# Mutating a minibinder against a bacterial transketolase C-terminal domain-containing protein

The target is a bacterial transketolase C-terminal domain-containing protein.

Target sequence: MLTEGGEPLHAGDYQFKPGCDEIVREGDAGWIVSFGDMLHRCLHVVETLRTEGISVGLVNKPTLNTVDDDVIVQLGTSPFILVVESLNQRTGLGIRYGTWLLERGLTPRYAHMGTTRPGNCGQAEQIPHQGLAPADIEAKVRAMLAL

Starting binder sequence: SYRMQLIRIYKFLKKHPKKLIKAAYIINQYIWKNRKNPKARRVFKRIKKLVYKAIKTKKPSSVRRVLRKIKKYIKQA

In silico complex, binder last:
């Protein structure tokens, strides 16, 4: 429904509804937050670590402009959060999520991975070029575990 | 020992009943620290669930329930 001034009344209301983030795997050691084409790569890493007795959680965040308040508190009180995405590292979810954490006084160890070079990062051939292969993600998670 | 960890979080939350986010952080550290002790991990995970419920509800009764549960686990540890 539009306001008298032509602005969609419900467009603003729809934006105030928190998107529901999906906890794909629970974890004690820390959390990966991801979406889209990177989710399955992160899941592979999480499952690999689980076979070693290392319980890292995984969250699917399908909405990039909203905050699931329950999820961010759960993750933000954990030992670490790693955001993994195929969007540009300097403008993607990782920049936003870090800001949302700080605004809430949440200070887990924090890192994010995204694209850093020109190219379309959403095809399998481009992922290793961007340093976003499962092995790269696993190495980053292990580095965060060691801290 | 995880008994001492339970005592520490009990005393912290009793003194600072409104610092639930910090309490959750401390409990998560203890879960990781006790990753090779299944009994301790289960105990801290149960306490964590109650702390998150207390954060969500923001009722003093929720905090008292957390404290009661921790005290019970201290006796059992």
């Amino acid at each position: 429904m539009l306001t008298e001034g032509g602005e969609p009344l419900h467009a603003g209301d729809y934006q105030f509804k928190p998107g529901c983030d999906e906890i794909v795997r629970e974890g004690d050691a820390g959390w990966i937050v991801s979406f889209g084409d990177m989710l399955h790569r992160c899941l592979h890493v999480v499952e690999t670590l689980r076979t070693e007795g290392i319980s890292v959680g995984l969250v699917n965040k399908p909405t990039l402009n909203t905050v699931d308040d329950d999820v961010i508190v759960q993750l933000g009180t954990s030992p670490f959060i790693l955001v993994v995405e195929s969007l540009n590292q300097r403008t993607g979810l990782g920049i936003r999520y870090g800001t949302w954490l700080l605004e809430r006084g949440l200070t887990p160890r924090y890192a994010h991975m995204g694209t850093t070079r020109p190219g379309n990062c959403g095809q399998a051939e481009q992922i290793p070029h961007q340093g976003l292969a499962p092995a790269d993600i696993e190495a980053k998670v292990r580095a965060m575990l060691a801290l | 020992s995880y008994r001492m960890q339970l005592i520490r979080i009990y005393k912290f939350l009793k003194k600072h009943p409104k610092k639930l986010i910090k309490a959750a952080y401390i409990i998560n550290q203890y879960i990781w620290k006790n990753r090779k002790n299944p009994k301790a991990r289960r105990v801290f995970k149960r306490i964590k669930k109650l702390v998150y419920k207390a954060i969500k509800t923001k009722k003093p009764s929720s905090v008292r329930r957390v404290l009661r549960k921790i005290k019970k686990y201290i006796k059992q540890a």

All structures and effects on binding described here come from computational predictions of the interface, not from measurements.

## 1. Threonine in place of Asn28

The binder's Asn28, in helix 2, hydrogen-bonds to the side chain and backbone of target Thr77 and rests against Ser78. How does threonine here affect the predicted favourability of binding?

Prediction: It goes down, and the starting design remains the baseline, the best design so far. The mutant cannot be placed confidently on the target. Threonine is shorter and lacks an amide, so it probably cannot reproduce both hydrogen bonds.

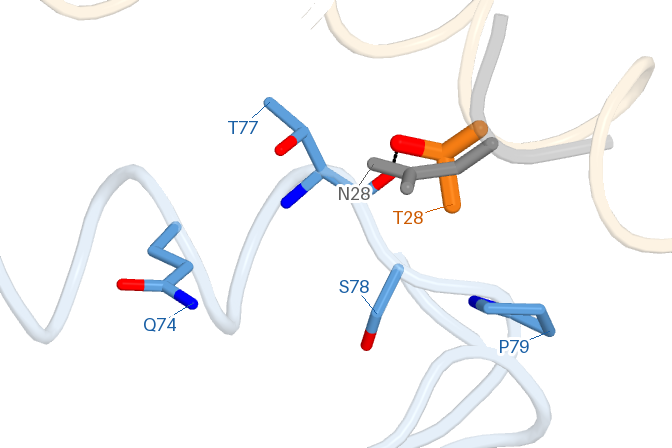
Threonine in place of Asn28 near target Gln74, Thr77, Ser78 and Pro79, with the old side chain gray, the new one orange and target residues blue. Only one of the repeated predictions is pictured each time, with dashes for its possible hydrogen bonds; the text follows the consensus of the predictions, so the two can differ.

## 2. Leucine in place of Ala24

The binder's Ala24, also in helix 2, sits against target Thr77. With leucine here, would the binder be expected to hold on more firmly?

Prediction: No, less firmly, and alanine stays. No reliable bound arrangement emerges. The likely reason is that a space suited to a methyl group cannot take a bulky, branched side chain.

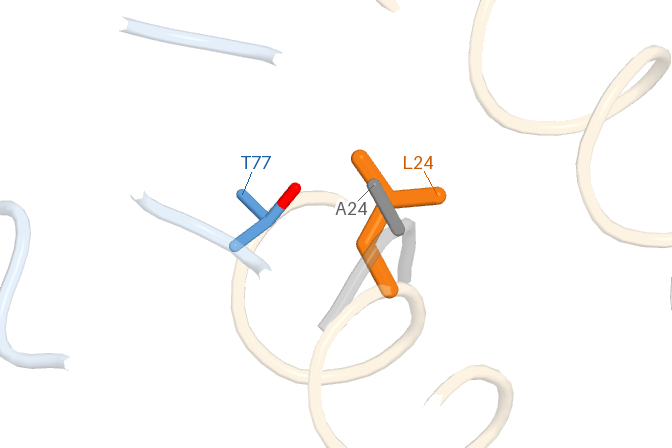
Leucine in place of Ala24, beside target Thr77.

## 3. Arginine in place of Lys48

The binder's Lys48, in helix 3, has no lasting contact with the target. Can the arginine mutant out-bind the baseline in the model?

Prediction: Yes, it can, and it becomes the baseline. Arg48 makes no lasting contact either. Elsewhere on the binder, Trp32 gains contact with target Asp28, while Tyr52 loses a hydrogen bond to the backbone of target Gln74. These shifts do not clearly explain the gain.

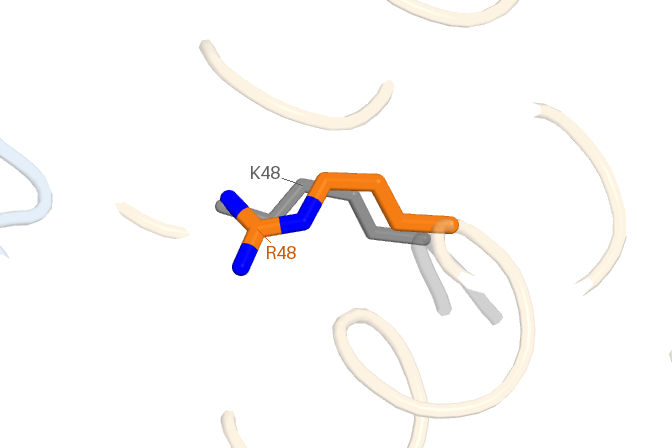
Arginine in place of Lys48, with no target residue close enough to draw.

## 4. Threonine in place of Tyr25

In the baseline, Tyr25 of binder helix 2 only grazes target Thr77 and Ser78. Does threonine here enhance predicted binding?

Prediction: Yes, greatly, and the mutation is carried forward. Thr25 itself only brushes Thr77, but the binder's Ile21 and Asn28 both gain close contact with that target residue. Removing a large ring that contributes little may let helix 2 settle more snugly.

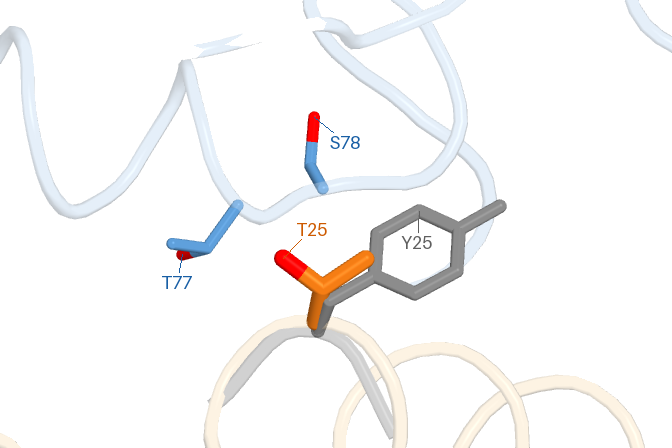
Threonine in place of Tyr25, near target Thr77 and Ser78.

## 5. Proline in place of Arg41 and arginine in place of Tyr52

In binder helix 3, Arg41 forms a salt bridge with target Asp28, while Tyr52 lies against target Val73 and Gln74 and hydrogen-bonds to Thr77. Might these two mutations make for a weaker predicted binder?

Prediction: Yes, a much weaker one, and neither is kept. The model finds no convincing complex. Proline may distort the helix, and arginine may be a poor substitute for an aromatic ring, but this mutant cannot separate the two effects.

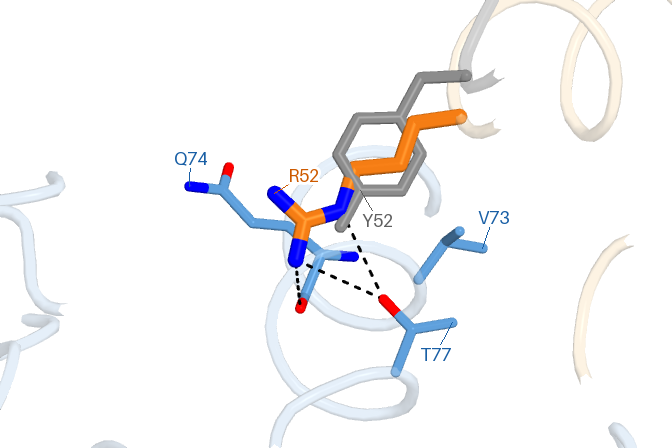
Arginine in place of Tyr52, near target Val73, Gln74 and Thr77.

## 6. Glutamate in place of Lys56

Lys56, in binder helix 3, forms a salt bridge with Asp70 on a target helix. What does glutamate here do to the computed favourability of binding?

Prediction: It drops sharply, so lysine stays. The binder's position on the target becomes uncertain. Reversing the charge presumably turns attraction to Asp70 into repulsion.

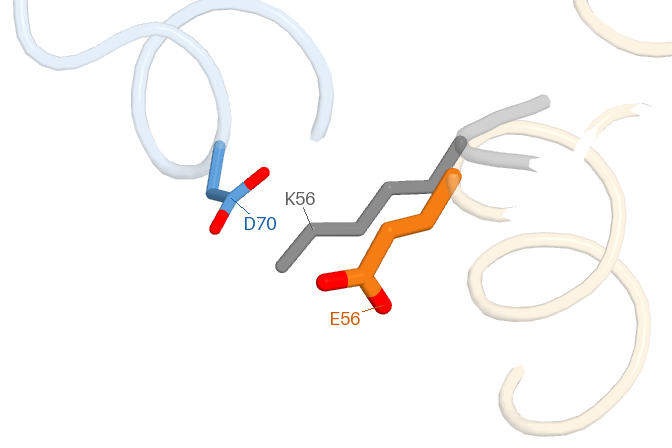
Glutamate in place of Lys56, beside target Asp70.

## 7. Glutamine in place of Arg41

The binder's Arg41 pairs with Asp28, which lies in a target loop. Would the modelled binder grip more firmly with glutamine here?

Prediction: Yes, more firmly, and this mutant is the new baseline. Gln41 gives up the salt bridge and hardly reaches Asp28, so the contacts do not explain the improvement. The binder's Lys45 also pairs with Asp28, and a second positive charge nearby may be unnecessary.

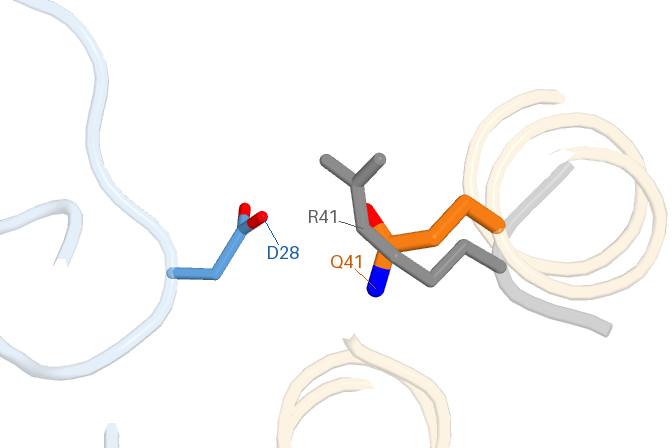
Glutamine in place of Arg41, near target Asp28.

## 8. Lysine in place of Ile26

Ile26 lies in binder helix 2 and makes no consistent contact with the target. Can the lysine mutant beat the baseline in predicted binding?

Prediction: No, it ties, and isoleucine stays. Lys26 also remains clear of the target, which probably explains why exchanging a hydrophobic side chain for a charged one matters so little.

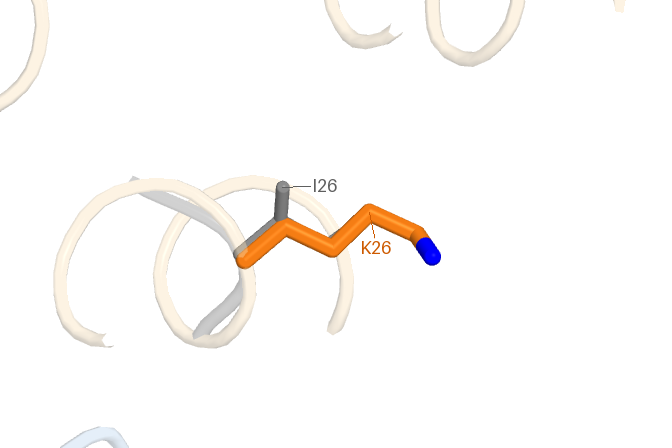
Lysine in place of Ile26, with no target residue within drawing range.

## 9. Lysine in place of Arg8

Arg8, in binder helix 1, has no regular partner on the target. Does lysine here enhance computed binding?

Prediction: No, binding is essentially unaltered, and the baseline stands. Lys8 keeps the positive charge and likewise finds no partner, so the target probably sees little difference.

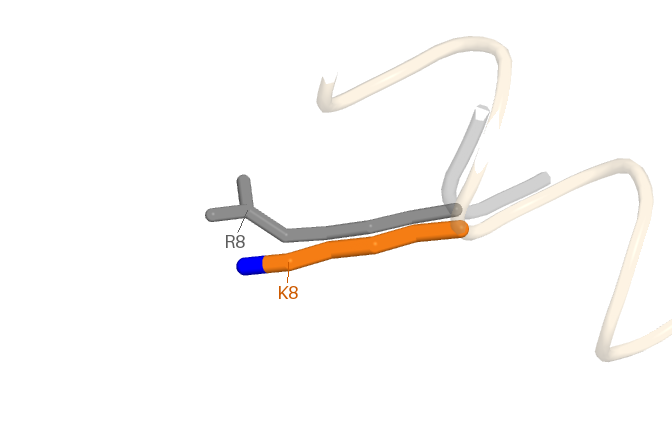
Lysine in place of Arg8, with no target residue near enough to show.

## 10. Glycine in place of Lys45

Lys45, in helix 3, supplies the binder's remaining salt bridge to target Asp28. Might glycine here weaken predicted binding?

Prediction: Yes, severely, so the mutation is dropped. The mutant has no dependable placement on the target. Glycine has no side chain to reach Asp28, and losing the lysine's pairing is a likely cause.

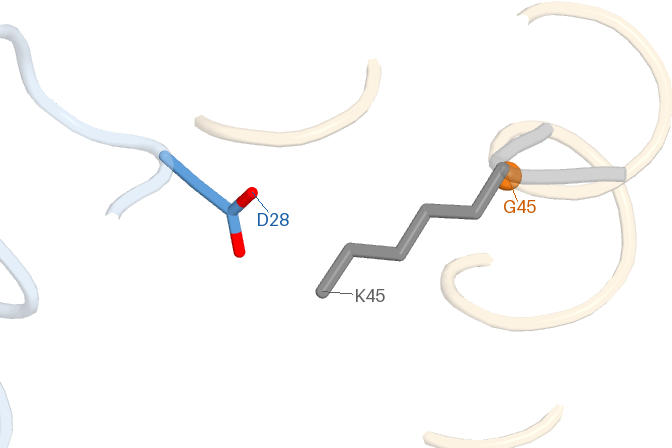
Glycine in place of Lys45, near target Asp28.

## 11. Arginine in place of Lys45

The baseline again starts with binder Lys45 paired to target Asp28. How is the predicted favourability of binding affected by arginine here?

Prediction: It goes down steeply, and lysine is retained. Arg45 still forms the salt bridge, but the binder's Ile21 loses its contact with target Thr77. Charge alone is evidently not enough. Arginine's longer reach and broader tip may shift how the binder sits.

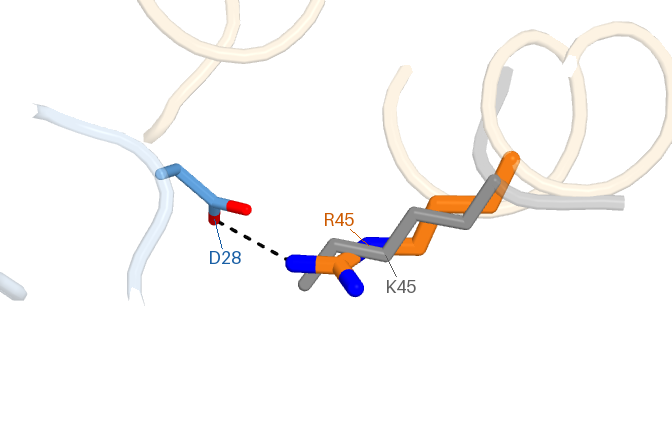
Arginine in place of Lys45, beside target Asp28.

## 12. Tyrosine in place of both Thr25 and Gln41

The binder's Thr25 lightly touches target Thr77, and its Gln41 lightly touches target Asp28. With tyrosine at both positions, would the binder be expected to hold more firmly?

Prediction: No, far less firmly, and both mutations are discarded. Tyr25 skims target Thr77 and Ser78, while Tyr41 leans on target Asp28 and hydrogen-bonds to it. Meanwhile, binder Lys45 loses its salt bridge to Asp28, and binder Asn28 loses its packing against Thr77. The new contacts may displace more useful ones, though this mutant cannot show which tyrosine is responsible.

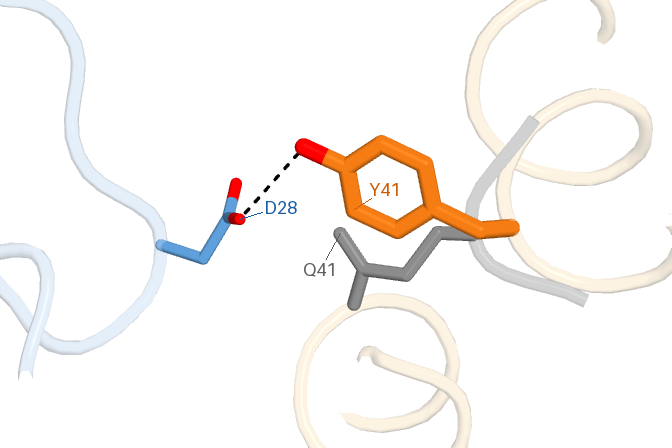
Tyrosine in place of Gln41, beside target Asp28.

## 13. Histidine in place of Lys45

Binder Lys45 offers its positively charged amine to target Asp28. Can a histidine mutant out-bind the baseline in the model?

Prediction: No, it falls far short, and the baseline is unchanged. His45 hydrogen-bonds to Asp28, and the binder's Arg48 takes up a salt bridge with it. Histidine is shorter and mostly neutral, and this rearrangement apparently cannot replace the reach and charge of lysine.

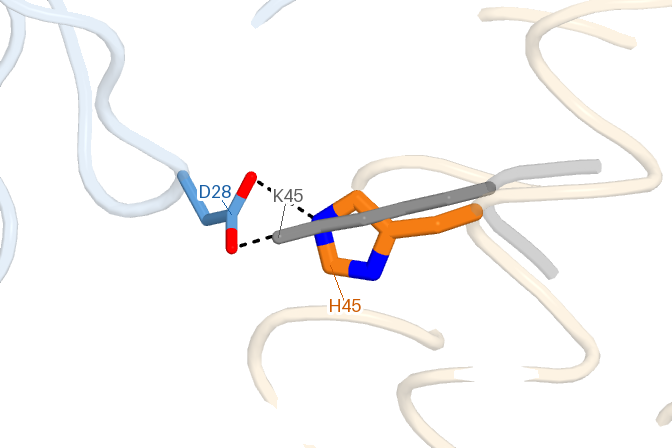
Histidine in place of Lys45, beside target Asp28.

## 14. Serine in place of Ile21

Ile21, in binder helix 2, nestles against target Thr77 and the loop residue Leu106. Does serine here enhance predicted binding?

Prediction: No, it reduces binding, so isoleucine stays. Ser21 makes only glancing contact with either residue. A small polar side chain probably leaves uncovered the nonpolar surface that isoleucine buries.

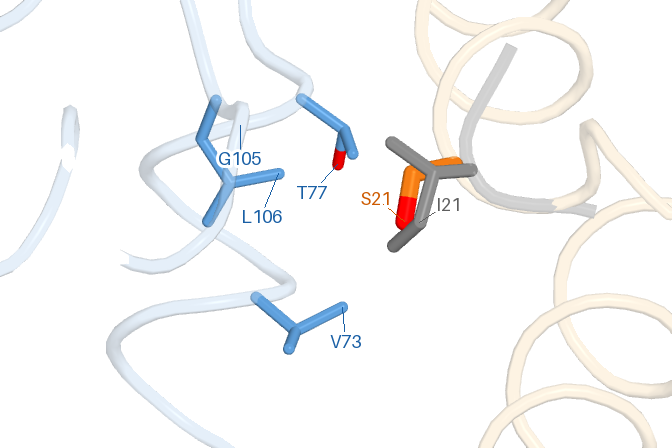
Serine in place of Ile21, near target Val73, Thr77, Gly105 and Leu106.

## 15. Glycine in place of Lys49

Lys49, in binder helix 3, makes no sustained contact with the target. Might glycine here make the binder weaker in the model?

Prediction: Not weaker, just about equivalent, and the baseline keeps lysine. Gly49 makes no sustained contact either. Glycine tends to destabilize helices, but no such cost is apparent here, and there is no target interaction to lose.

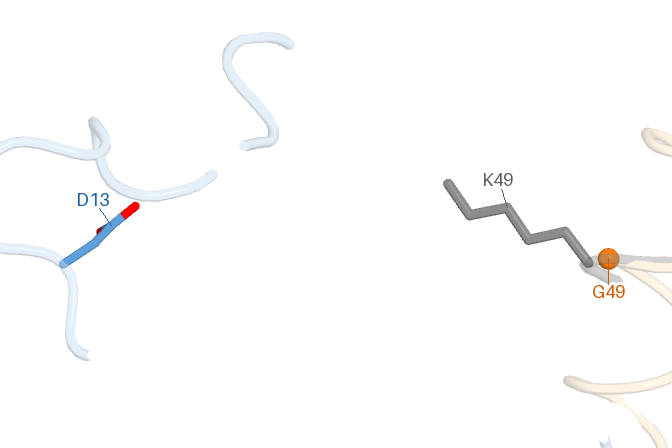
Glycine in place of Lys49, with target Asp13 shown.

## 16. Isoleucine in place of Tyr52

The binder's Tyr52 covers Val73 and Gln74 on a target helix and hydrogen-bonds to Thr77. How does isoleucine here affect the computed favourability of binding?

Prediction: It falls a long way, and tyrosine stays. No trustworthy binding arrangement is found. Isoleucine is hydrophobic but lacks both the flat ring and the hydroxyl, so it probably cannot combine broad packing with a hydrogen bond.

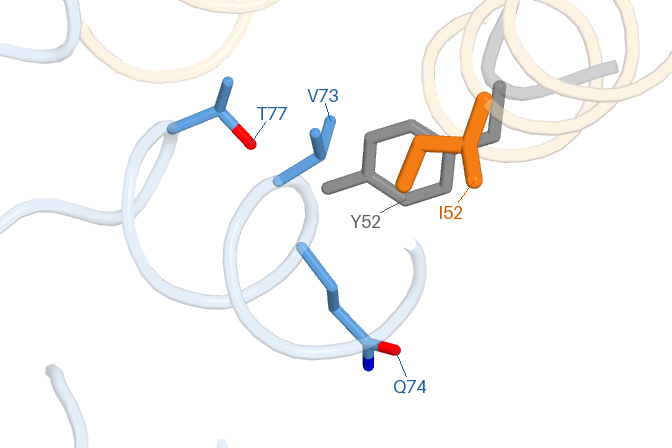
Isoleucine in place of Tyr52, near target Val73, Gln74 and Thr77.

## 17. Lysine in place of Arg8 and leucine in place of Phe12

Arg8 and Phe12 both lie in binder helix 1, and neither keeps contact with the target. With both mutations, would the modelled binder hold on more firmly?

Prediction: Yes, more firmly, and both join the baseline. Neither new residue engages the target, so contacts offer no explanation. Lys8 alone makes little difference in mutant 9, which points to Leu12 or the combination, perhaps acting through the packing of the binder's own helices.

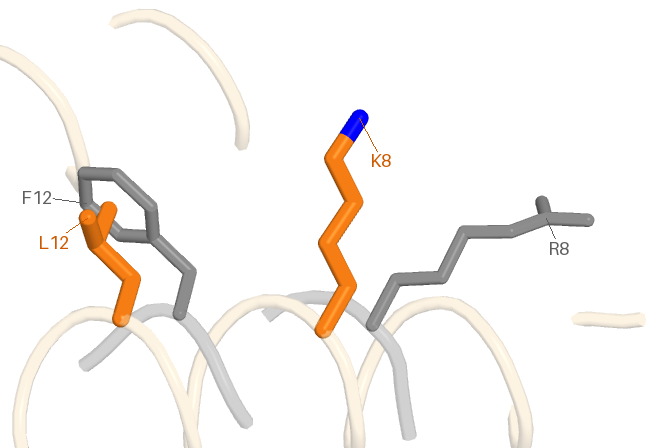
Lysine in place of Arg8 and leucine in place of Phe12, with no target residue close enough to draw.

## 18. Glutamate in place of Lys45

Binder Lys45 retains its salt bridge to target Asp28 in this baseline. Can the glutamate mutant surpass the baseline in predicted binding?

Prediction: No, it falls far short, and lysine remains. Glu45 puts a negative charge close to Asp28, so repulsion probably adds to the cost of losing the lysine's pairing.

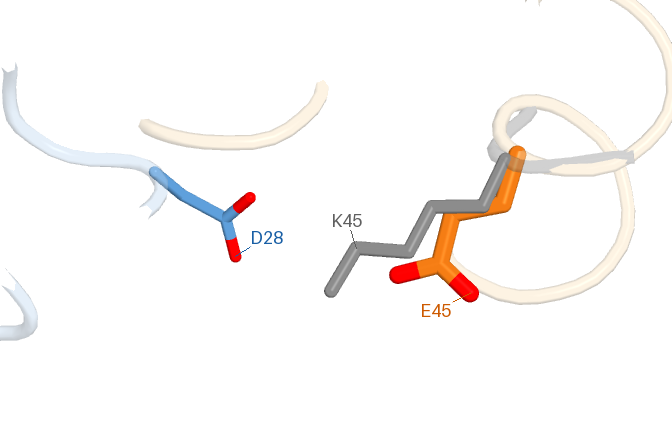
Glutamate in place of Lys45, near target Asp28.

## 19. Tyrosine in place of Thr25

The binder's Thr25 makes only slight contact with target Thr77. Does tyrosine here, on its own, enhance computed binding?

Prediction: No, it reduces binding greatly, and threonine stays. Tyr25 does press against Thr77, yet the added contact brings no net benefit. Together with mutant 4, this suggests that the large ring hinders the seating of helix 2. It could also account for much of the loss in mutant 12, leaving the effect of Tyr41 unresolved.

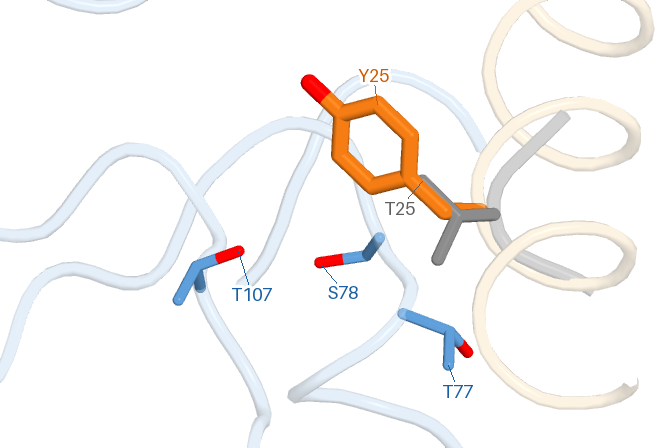
Tyrosine in place of Thr25, near target Thr77, Ser78 and Thr107.

## The final design

The best design is mutant 17, which has a confidently modelled interface and is predicted to bind far better than the starting design. It carries lysine in place of Arg8, leucine in place of Phe12, threonine in place of Tyr25, glutamine in place of Arg41 and arginine in place of Lys48.

Final binder sequence: SYRMQLIKIYKLLKKHPKKLIKAATIINQYIWKNRKNPKAQRVFKRIRKLVYKAIKTKKPSSVRRVLRKIKKYIKQA

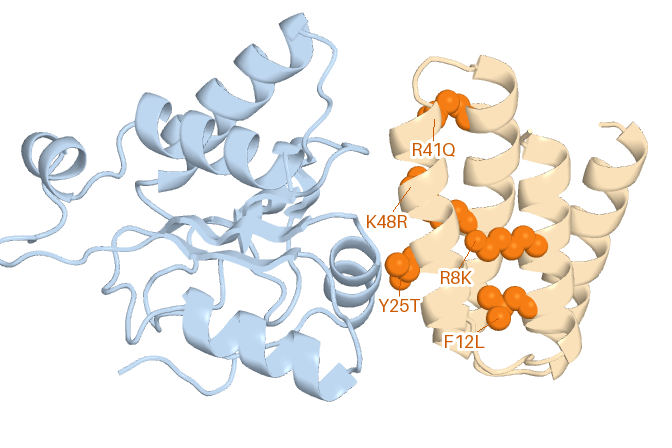
The whole final complex, with the target pale blue, the binder pale orange and the side chains that differ from the start as orange spheres.

## What this target wants from a binder

The predictions favour a close fit around target Thr77. On the binder, that means a hydrophobic Ile21 that also reaches target Leu106, a small Ala24, the hydrogen-bonding amide of Asn28, and the ring and hydroxyl of Tyr52, which also covers target Val73 and Gln74. Binder Ile55 adds packing against target Val73, while Ile31 and Trp32 meet target Asp28, with Trp32 extending to Ala29 and Ile54. These three binder residues are untested by mutation.

The predictions also favour two binder lysines: Lys56 opposite target Asp70 and Lys45 opposite target Asp28. Glutamate is strongly disfavoured at both positions, and at 45 even arginine is a poor substitute.

Beside these anchors, the predictions prefer threonine to tyrosine at binder position 25 and glutamine to arginine at 41, so an extra contact is not necessarily a gain. The changes to avoid are added bulk at 24 or 25, a small polar residue at 21, and loss of the hydrogen-bonding side chains at 28 and 52.